Side-chain swaps in a nanobody against ketosteroid isomerase

The target was ketosteroid isomerase, with this sequence: MSQNVPVPTALRAFIDATNSGDSAAFVDVFTHDAVLDDWGRVFHGHDGIATWNSTDNIGVRSHFELVGLERTDDPARVVATLAVTGGGYNGTGPMTFEFRGDRIARLVIAPAK

The starting nanobody, numbered sequentially along its chain, was: QVQLQESGGGLVQPGGSLRLSCAASGSISRISDFGWYRQAPGKQREQVATIERGGTATYADSVKGRFTISRDNAKNTVYLQMNSLKPEDTAVYYCNALYKVGPFDGAESWGQGTQVTVSS

This is the structural model for those sequences.
Amino acid sequence: MSQNVPVPTALRAFIDATNSGDSAAFVDVFTHDAVLDDWGRVFHGHDGIATWNSTDNIGVRSHFELVGLERTDDPARVVATLAVTGGGYNGTGPMTFEFRGDRIARLVIAPAK
Amino acid sequence: QVQLQESGGGLVQPGGSLRLSCAASGSISRISDFGWYRQAPGKQREQVATIERGGTATYADSVKGRFTISRDNAKNTVYLQMNSLKPEDTAVYYCNALYKVGPFDGAESWGQGTQVTVSS
């Protein structure tokens, strides 16, 4: 399958903010009512997103490389395959992003199969 | 790491009830699912029930309507209410937890098990 799907602006910003360690920019990528669902742990709004970022993302020095990007039936939703490295966590797997405009409204991270 | 400790097993007559408890400790914020499994002598371990963080539960057909799984997220404890017990429910019951160890990787923890014996 082709990997010529354009990279959404918010997905690029999500990756760049993480890789640069810019927590303020990271949180600003999300809508104010955004939901992040990490293995069934649900984080709401910018306060919840900031918490997840500190415990699971920039706070553990995560680094992302985009490996693949697939469209879904919903044009506002994509599945990005990310290679994650960092302070104690490494793995390649899917994150599902739902966008509203140039921001992330929902992010789902689940176990790889 | 997540540690699990079961309690509540014992000897009960057919038609009786027992309530199993399993308390989790350690990296408890990363637990996504709890489960109860059982193993009778000479048989393979089988799923009895699972419950997600949001409360959605799944049951083996053999226990539907008789067993109820629940969880108390504030206490990080999972329960199995077992009603209308039958001799075929006799087994060692194990608590299980699935938890995140990486962004896409999970690990399982198992308790040491608690014996349930259904006999007259």

All structures and effects on binding described here were computed, not measured.

The first trial made the swap p.Phe104Met in the binder's CDR3 loop. Phe104 lay against the target's strand residues Val84, Gly91 through Met95 and Ile109, and made a backbone hydrogen bond with Ala112. For binding, the swap presumably left the variant on par with the starting design, which remained the template, the best design so far. Met104 kept most of the patch but lost Ile109 and the Ala112 bond, and the binder's Pro103 lost its backbone hydrogen bond to the target's Trp39. A flexible nonpolar chain could apparently stand in for the ring.

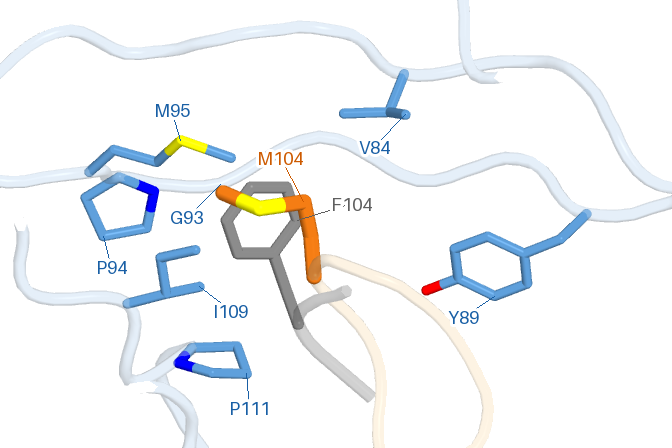
The swap p.Phe104Met near target Val84, Pro94 and Met95, with the old side chain gray, the new one orange and target residues blue. In every panel, a dashed line is a polar contact in that particular model; a bond that most other predictions lack is treated as absent in the text.

Trial 2 combined p.Ser32Thr in CDR1 with p.Gly102Lys and p.Pro103Asp in CDR3. Ser32 rested on the target's Trp39, Gly102 grazed Trp39 and Tyr89, and Pro103 touched Val84 and Tyr89 besides bonding to Trp39. The swaps probably left the binder holding less tightly. The variant could not be placed reliably. New charges beside nonpolar surface may have been costly, though no swap could be singled out.

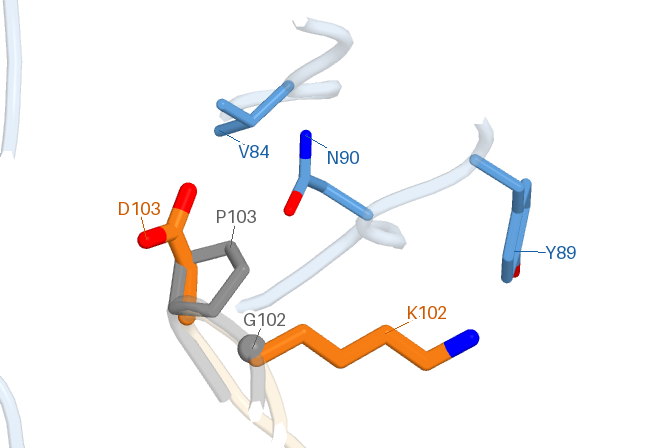
The swaps p.Pro103Asp and p.Gly102Lys with target Val84, Tyr89 and Asn90.

Trial 3 made p.Phe104Gln, replacing the ring that covered the target's strand patch. Predicted binding went down, and no dependable pose emerged. Glutamine is about as long as the tolerated methionine, which suggested that this patch suited a polar amide poorly.

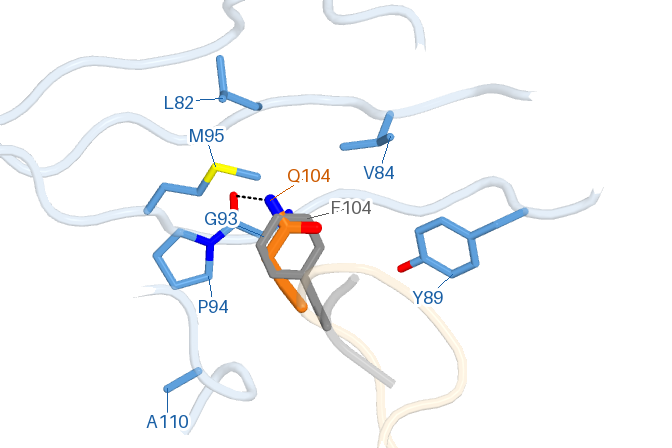
The swap p.Phe104Gln with target Val84, Pro94 and Met95.

Trial 4 paired p.Gly102Asn with p.Asp105Ser in CDR3. Gly102 skimmed the target's Trp39 and Tyr89, and Asp105 skimmed Trp39 and Asn90. The variant's computed affinity was similar to the template's, so the template stayed. Asn102 leaned on the target's Asn90 and hydrogen-bonded to its backbone, while Ser105 remained peripheral. An exposed hydrogen bond often gains little, because it replaces one to water.

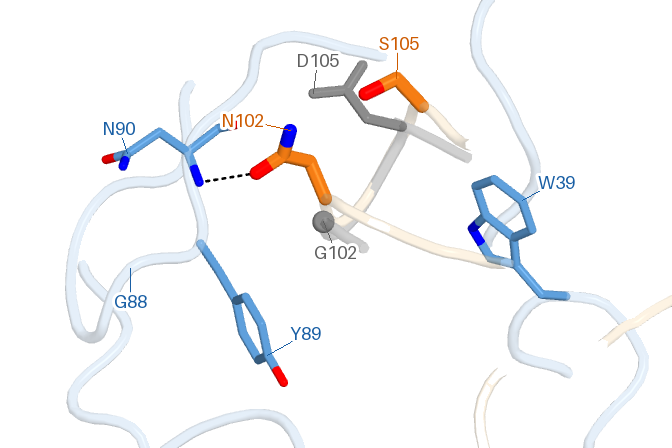
The swaps p.Gly102Asn and p.Asp105Ser with target Trp39, Tyr89 and Asn90.

Trial 5 introduced p.Arg30Thr, p.Tyr99Glu and p.Phe104Leu. Arg30, in CDR1, formed a salt bridge with the target's Asp56 and a hydrogen bond to the Thr55 backbone, but sat close to the like-charged Arg41. Tyr99 brushed Trp39, and Phe104 covered the strand patch. Together the swaps sharply reduced predicted binding, leaving no trustworthy pose. Disturbing two contact regions at once may have been too much.

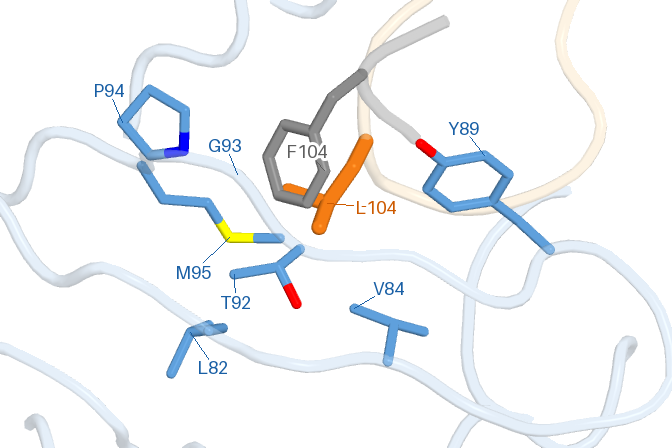
The swap p.Phe104Leu with target Leu82, Val84 and Met95.

Trial 6 made p.Arg53Gln in CDR2, where the binder's arginine lay against the target's Arg41. The swap presumably made the binder inferior to the template, and its placement was uncertain. Despite their like charges, arginines can stack their flat guanidinium groups, and the shorter glutamine may have lost such a contact.

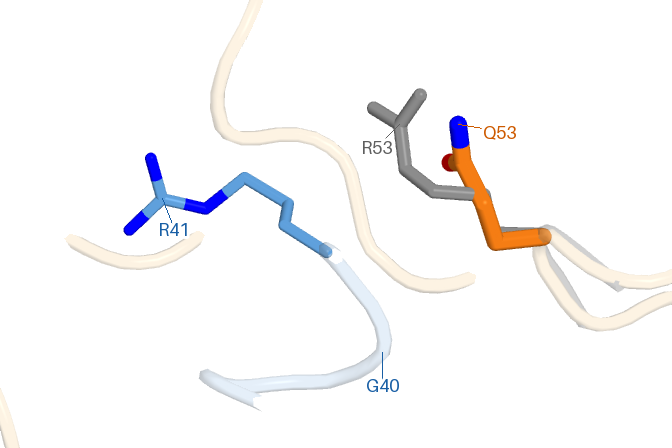
The swap p.Arg53Gln, laid onto the template's pose, with target Gly40 and Arg41.

Trial 7 tried p.Arg53Met at the same contact with the target's Arg41. This probably loosened binding, again without a settled pose. With neither a polar nor a nonpolar substitute matching it, arginine's reach or flat charged tip seemed to matter.

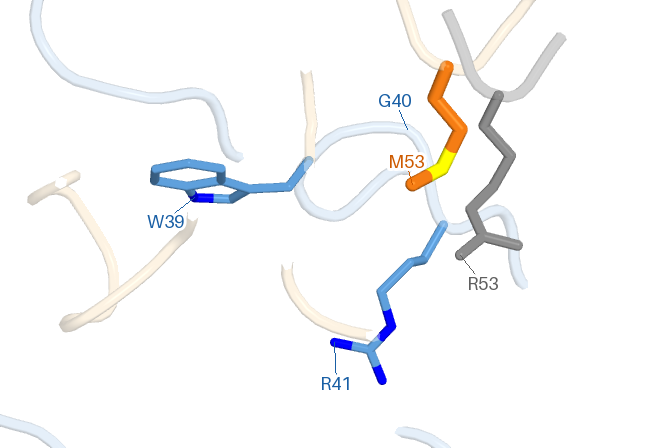
The swap p.Arg53Met with target Trp39, Gly40 and Arg41.

Trial 8 combined p.Arg53Ser, p.Lys100Ile and p.Phe104Gln. Arg53 met the target's Arg41, and Phe104 the strand patch. Lys100, in CDR3, formed salt bridges with Asp38 and Asp56 and rested on Trp39, near Arg41. Predicted binding fell steeply, with no reliable pose. Isoleucine cannot form salt bridges, but Gln104 had already scored poorly alone, so the lysine's share was unknown.

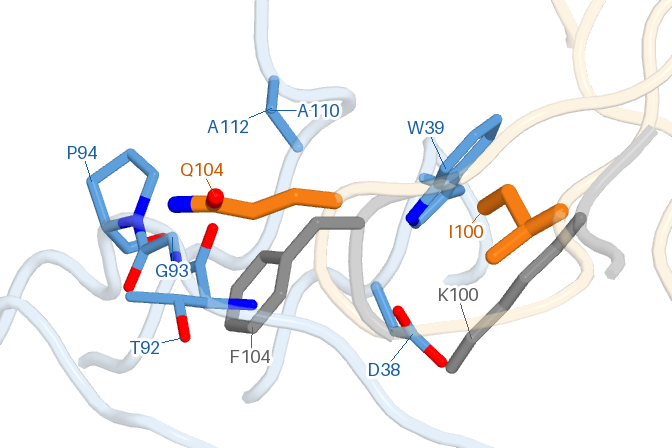
The swaps p.Phe104Gln and p.Lys100Ile, laid onto the template's pose, with target Asp38, Trp39 and Pro94.

Trial 9 made p.Ser32Asp, changing the small CDR1 residue that rested on the target's Trp39. The variant's computed affinity was much lower, and its position unresolved. A carboxylate is costly to strip of water against an aromatic ring, and the target's neighboring Asp38 may also have repelled it.

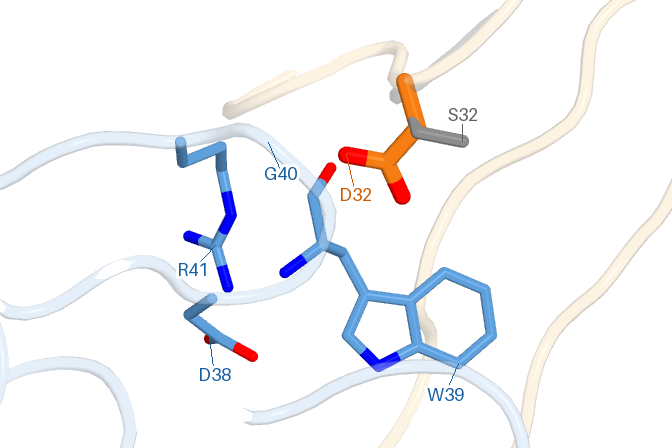
The swap p.Ser32Asp, laid onto the template's pose, with target Asp38, Trp39 and Arg41.

Trial 10 made p.Arg30Val, removing the arginine that bonded to the target's Asp56 and Thr55 while sitting near Arg41. The swap boosted predicted binding, and this variant became the template. Val30 gave up those polar bonds and nestled against Trp39 and Arg41. In this setting, nonpolar contact and relief from charge repulsion plausibly outweighed the salt bridge.

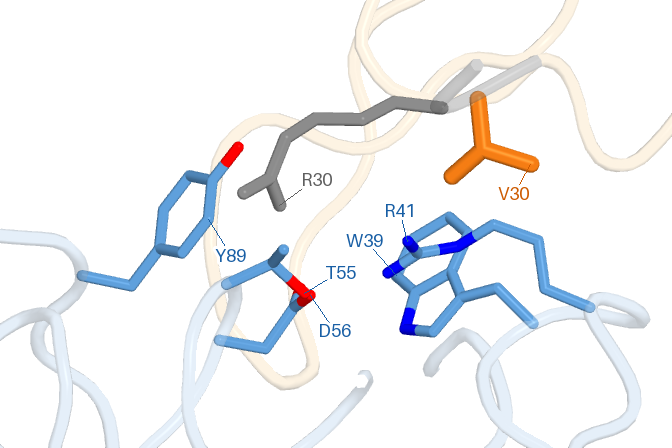
The swap p.Arg30Val with target Trp39, Arg41, Thr55 and Asp56.

Trial 11 made p.Val101Ile at a CDR3 position that only grazed the target's Tyr89. The variant was presumably on par with the template, which was kept. Ile101 touched Tyr89 just as lightly, so the extra carbon seemed to find nothing to fill.

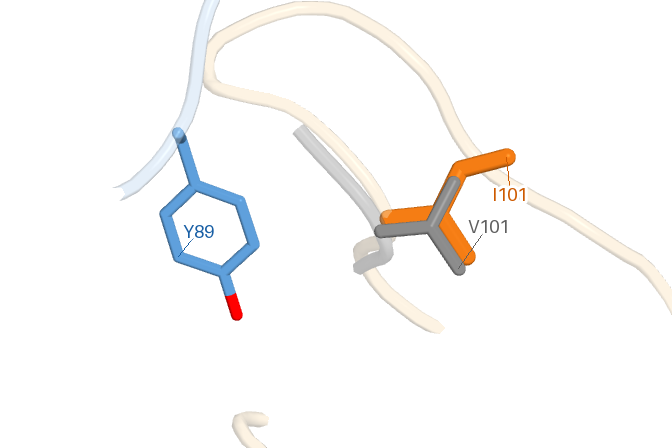
The swap p.Val101Ile with target Tyr89.

Trial 12 brought p.Leu98Thr, p.Tyr99Arg and p.Gly106Asp into CDR3. Leu98 had no lasting contact with the target, while Tyr99 and Gly106 brushed its Trp39. The swaps probably left the binder holding far less tightly, and no pose was dependable. Such faint contacts did not explain the loss, though these residues may have supported the loop's shape.

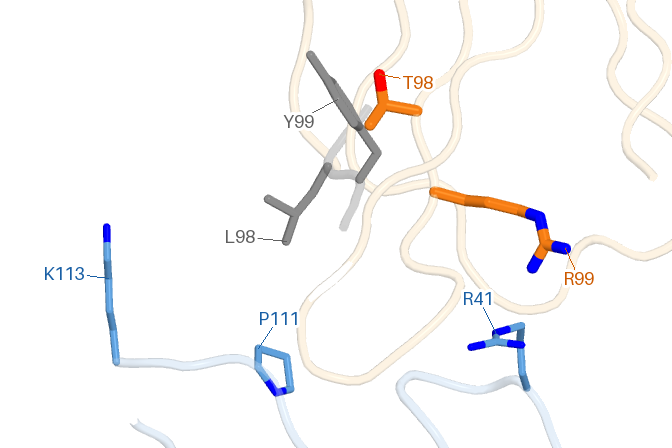
The swaps p.Tyr99Arg and p.Leu98Thr with target Arg41, Pro111 and Lys113.

Trial 13 combined p.Leu98Met, p.Phe104Tyr and p.Asp105Leu. Leu98 stood clear of the target, Phe104 covered its strand patch, and Asp105 skimmed its Trp39. Predicted binding went down. Tyr104 kept the phenylalanine's contacts and the other two stayed marginal, but the binder's Pro103 lost the hold it had in this template on the target's Asn90 and Gly91. A shifted loop was a possible cause.

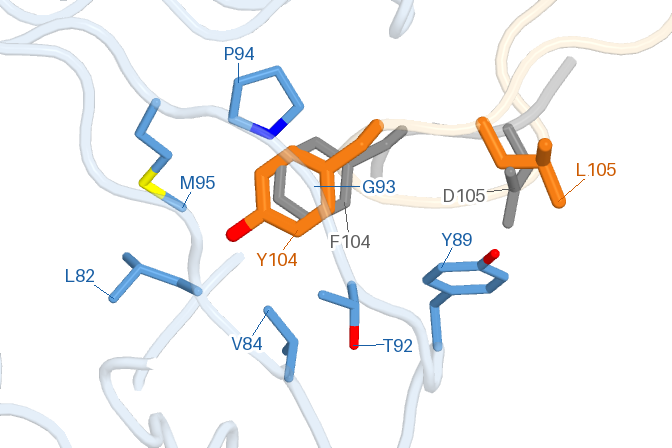
The swaps p.Phe104Tyr and p.Asp105Leu with target Val84, Tyr89 and Met95.

Trial 14 paired p.Ser29Phe in CDR1 with p.Phe104Trp. Ser29 lightly touched the target's Tyr89, and Phe104 lay on the strand patch. The variant's computed affinity was lower. Trp104 kept the patch and added a hydrogen bond to the target's Pro94 backbone, Phe29 gained nothing, and the binder's Val30 lost contact with Trp39. The bulky Phe29 may have displaced CDR1, though neither swap was tested alone.

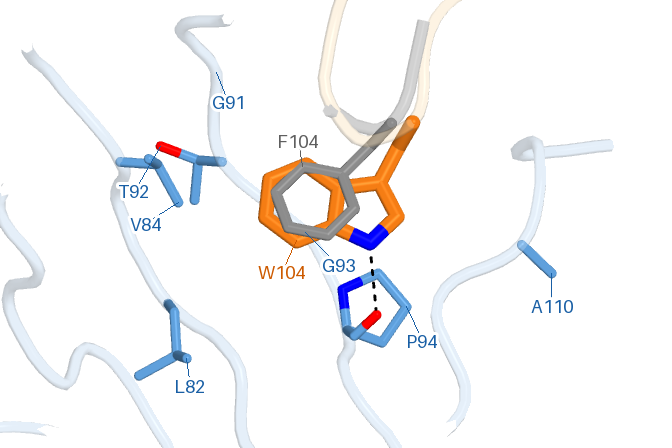
The swap p.Phe104Trp with target Leu82, Val84 and Pro94.

Trial 15 made p.Gly102Trp, where glycine had skimmed the target's Trp39 and Tyr89. The swap reduced predicted binding. Trp102 reached the target's Val60, Val84, Thr85, Gly86 and Tyr89. The binder's Ser29 gained hydrogen bonds to Arg41 and Asp56, and its Lys100 settled against Asp38, but its Pro103 came away from Tyr89, Asn90 and Gly91. The large ring apparently won new contacts by displacing more useful ones.

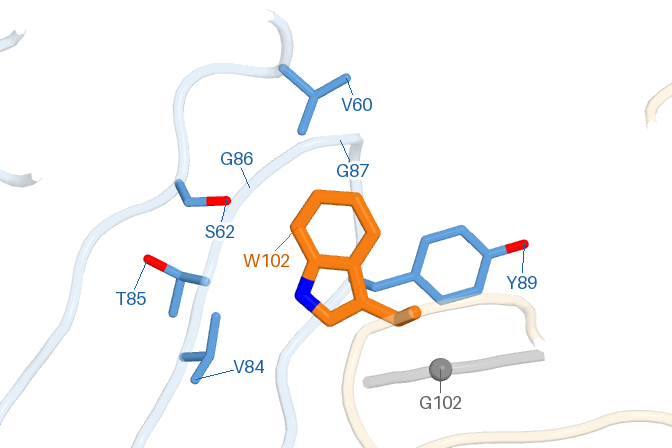
The swap p.Gly102Trp with target Val60, Val84, Gly86 and Tyr89.

Trial 16 combined p.Val30Trp, p.Asp33Trp and p.Arg53Gln. Val30 touched the target's Trp39 and Arg41, Asp33 had no steady partner there, and Arg53 now met Gly40 and Arg41. The swaps presumably made the binder far inferior, and it could not be placed with confidence. Gln53 had already been unfavorable alone, and the tryptophans may have added crowding.

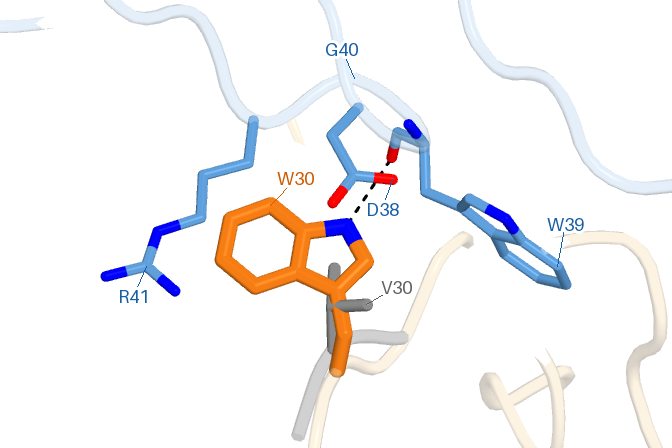
The swap p.Val30Trp with target Asp38, Trp39 and Arg41.

Trial 17 introduced p.Val30Ile, p.Asp33Gly and p.Gly106Asn. Val30 rested on the target's Trp39 and Arg41, Asp33 made no regular contact, and Gly106 grazed Trp39. Binding probably became much weaker, with no clear pose. The contacts offered little explanation, but removing or adding a glycine can change which shapes a loop adopts.

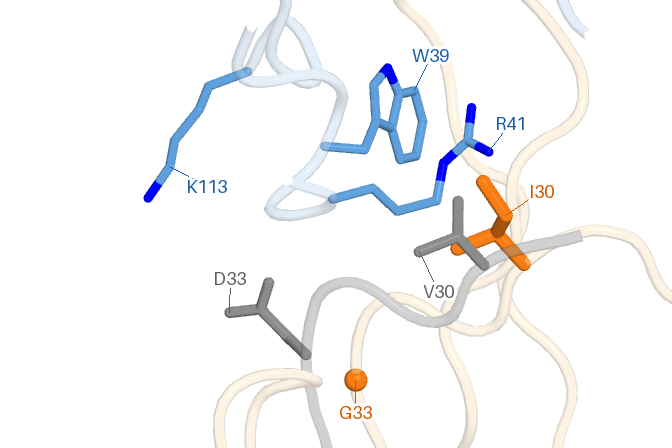
The swaps p.Val30Ile and p.Asp33Gly with target Trp39, Arg41 and Lys113.

Trial 18 paired p.Pro103Met with p.Phe104Trp. Pro103 touched the target's Val84 and Tyr89 through Gly91, with its backbone bonded to Trp39, while Phe104 covered the strand patch. Predicted binding went up, and the variant became the template. Met103 kept the Trp39 bond and Tyr89 contact, trading the others for Met95 and Ile109. Trp104 held the whole patch, reached Leu82 and added the Pro94 backbone bond. The larger pair plausibly filled this nonpolar surface better, but since Trp104 had also appeared in a lower-ranked variant, neither swap could take the credit alone.

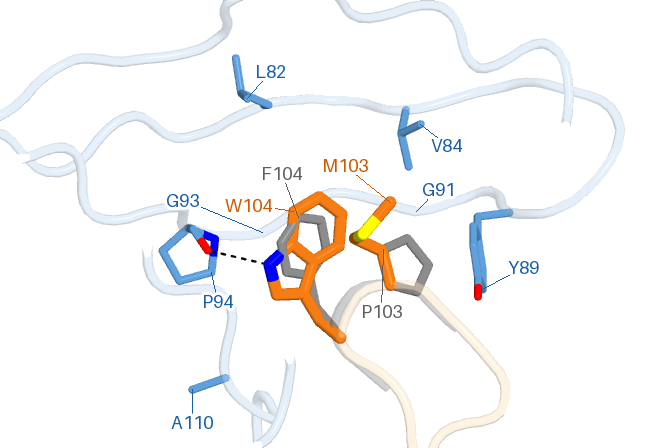
The swaps p.Phe104Trp and p.Pro103Met with target Leu82, Val84, Tyr89 and Pro94.

Trial 19 combined p.Ile28Val, p.Val30Arg and p.Ala107Lys. Val30 rested on the target's Trp39 and Arg41, while Ile28 and Ala107 had no lasting target contact. The variant's computed affinity was higher, and it became the template. Arg30 regained its salt bridge to Asp56 and lay against Tyr89 and Arg41, still near the latter's charge. Val28 and Lys107 stayed off the target. The binder's Met103 exchanged Met95 for contact and a backbone hydrogen bond with Asn90, its Arg53 gained contact with Arg41, and its Lys100 no longer sat close to that charge. Since removing Arg30 had helped earlier, its value may have depended on the surrounding loops, or the other swaps may have supplied the gain.

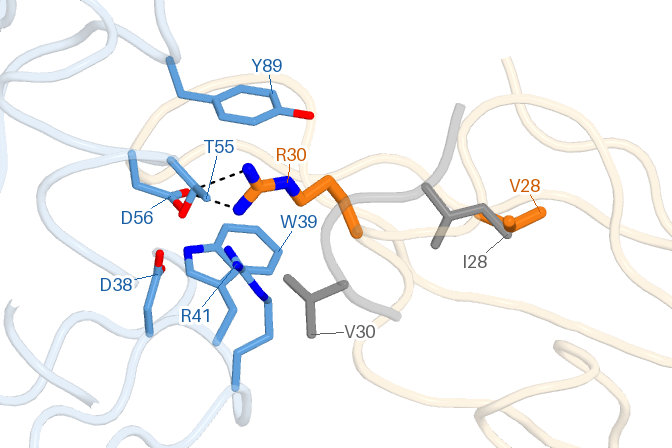
The swaps p.Val30Arg and p.Ile28Val with target Trp39, Arg41, Asp56 and Tyr89.

That variant was the best overall, carrying p.Ile28Val, p.Pro103Met, p.Phe104Trp and p.Ala107Lys relative to the start. It was predicted to bind far better than the starting nanobody, with moderate confidence in the modelled interface.

Its sequence was: QVQLQESGGGLVQPGGSLRLSCAASGSVSRISDFGWYRQAPGKQREQVATIERGGTATYADSVKGRFTISRDNAKNTVYLQMNSLKPEDTAVYYCNALYKVGMWDGKESWGQGTQVTVSS

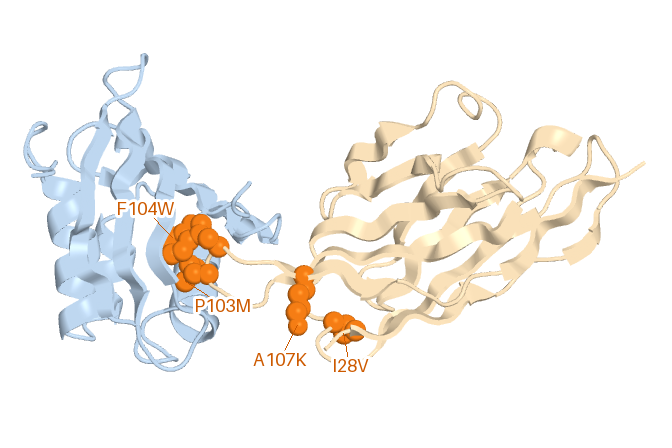
The whole final complex, with the target pale blue, the binder pale orange and side chains that differ from the start as orange spheres.

Overall, the predictions favored a large, mainly nonpolar residue at binder position 104 to cover the target's Val84, Gly91 through Met95 and Ile109. The best arrangement was Trp104 beside Met103, with hydrogen bonds to the target's Trp39, Asn90, Pro94 and Ala112. Elsewhere, the favored designs kept small, neutral Ser32 against the target's Trp39, Arg53 against its Arg41, and Lys100 paired with its Asp38, although that lysine was never changed alone. Binder position 30 suited either valine against the target's Trp39 or arginine reaching its Asp56, apparently depending on context.

In the binder, the predictions disfavored glutamine at 104, aspartate at 32, tryptophan at 102, and glutamine or methionine at 53. They also argued for caution at positions 33, 98, 99 and 106, which made little contact with the target but were changed only in combinations that scored worse.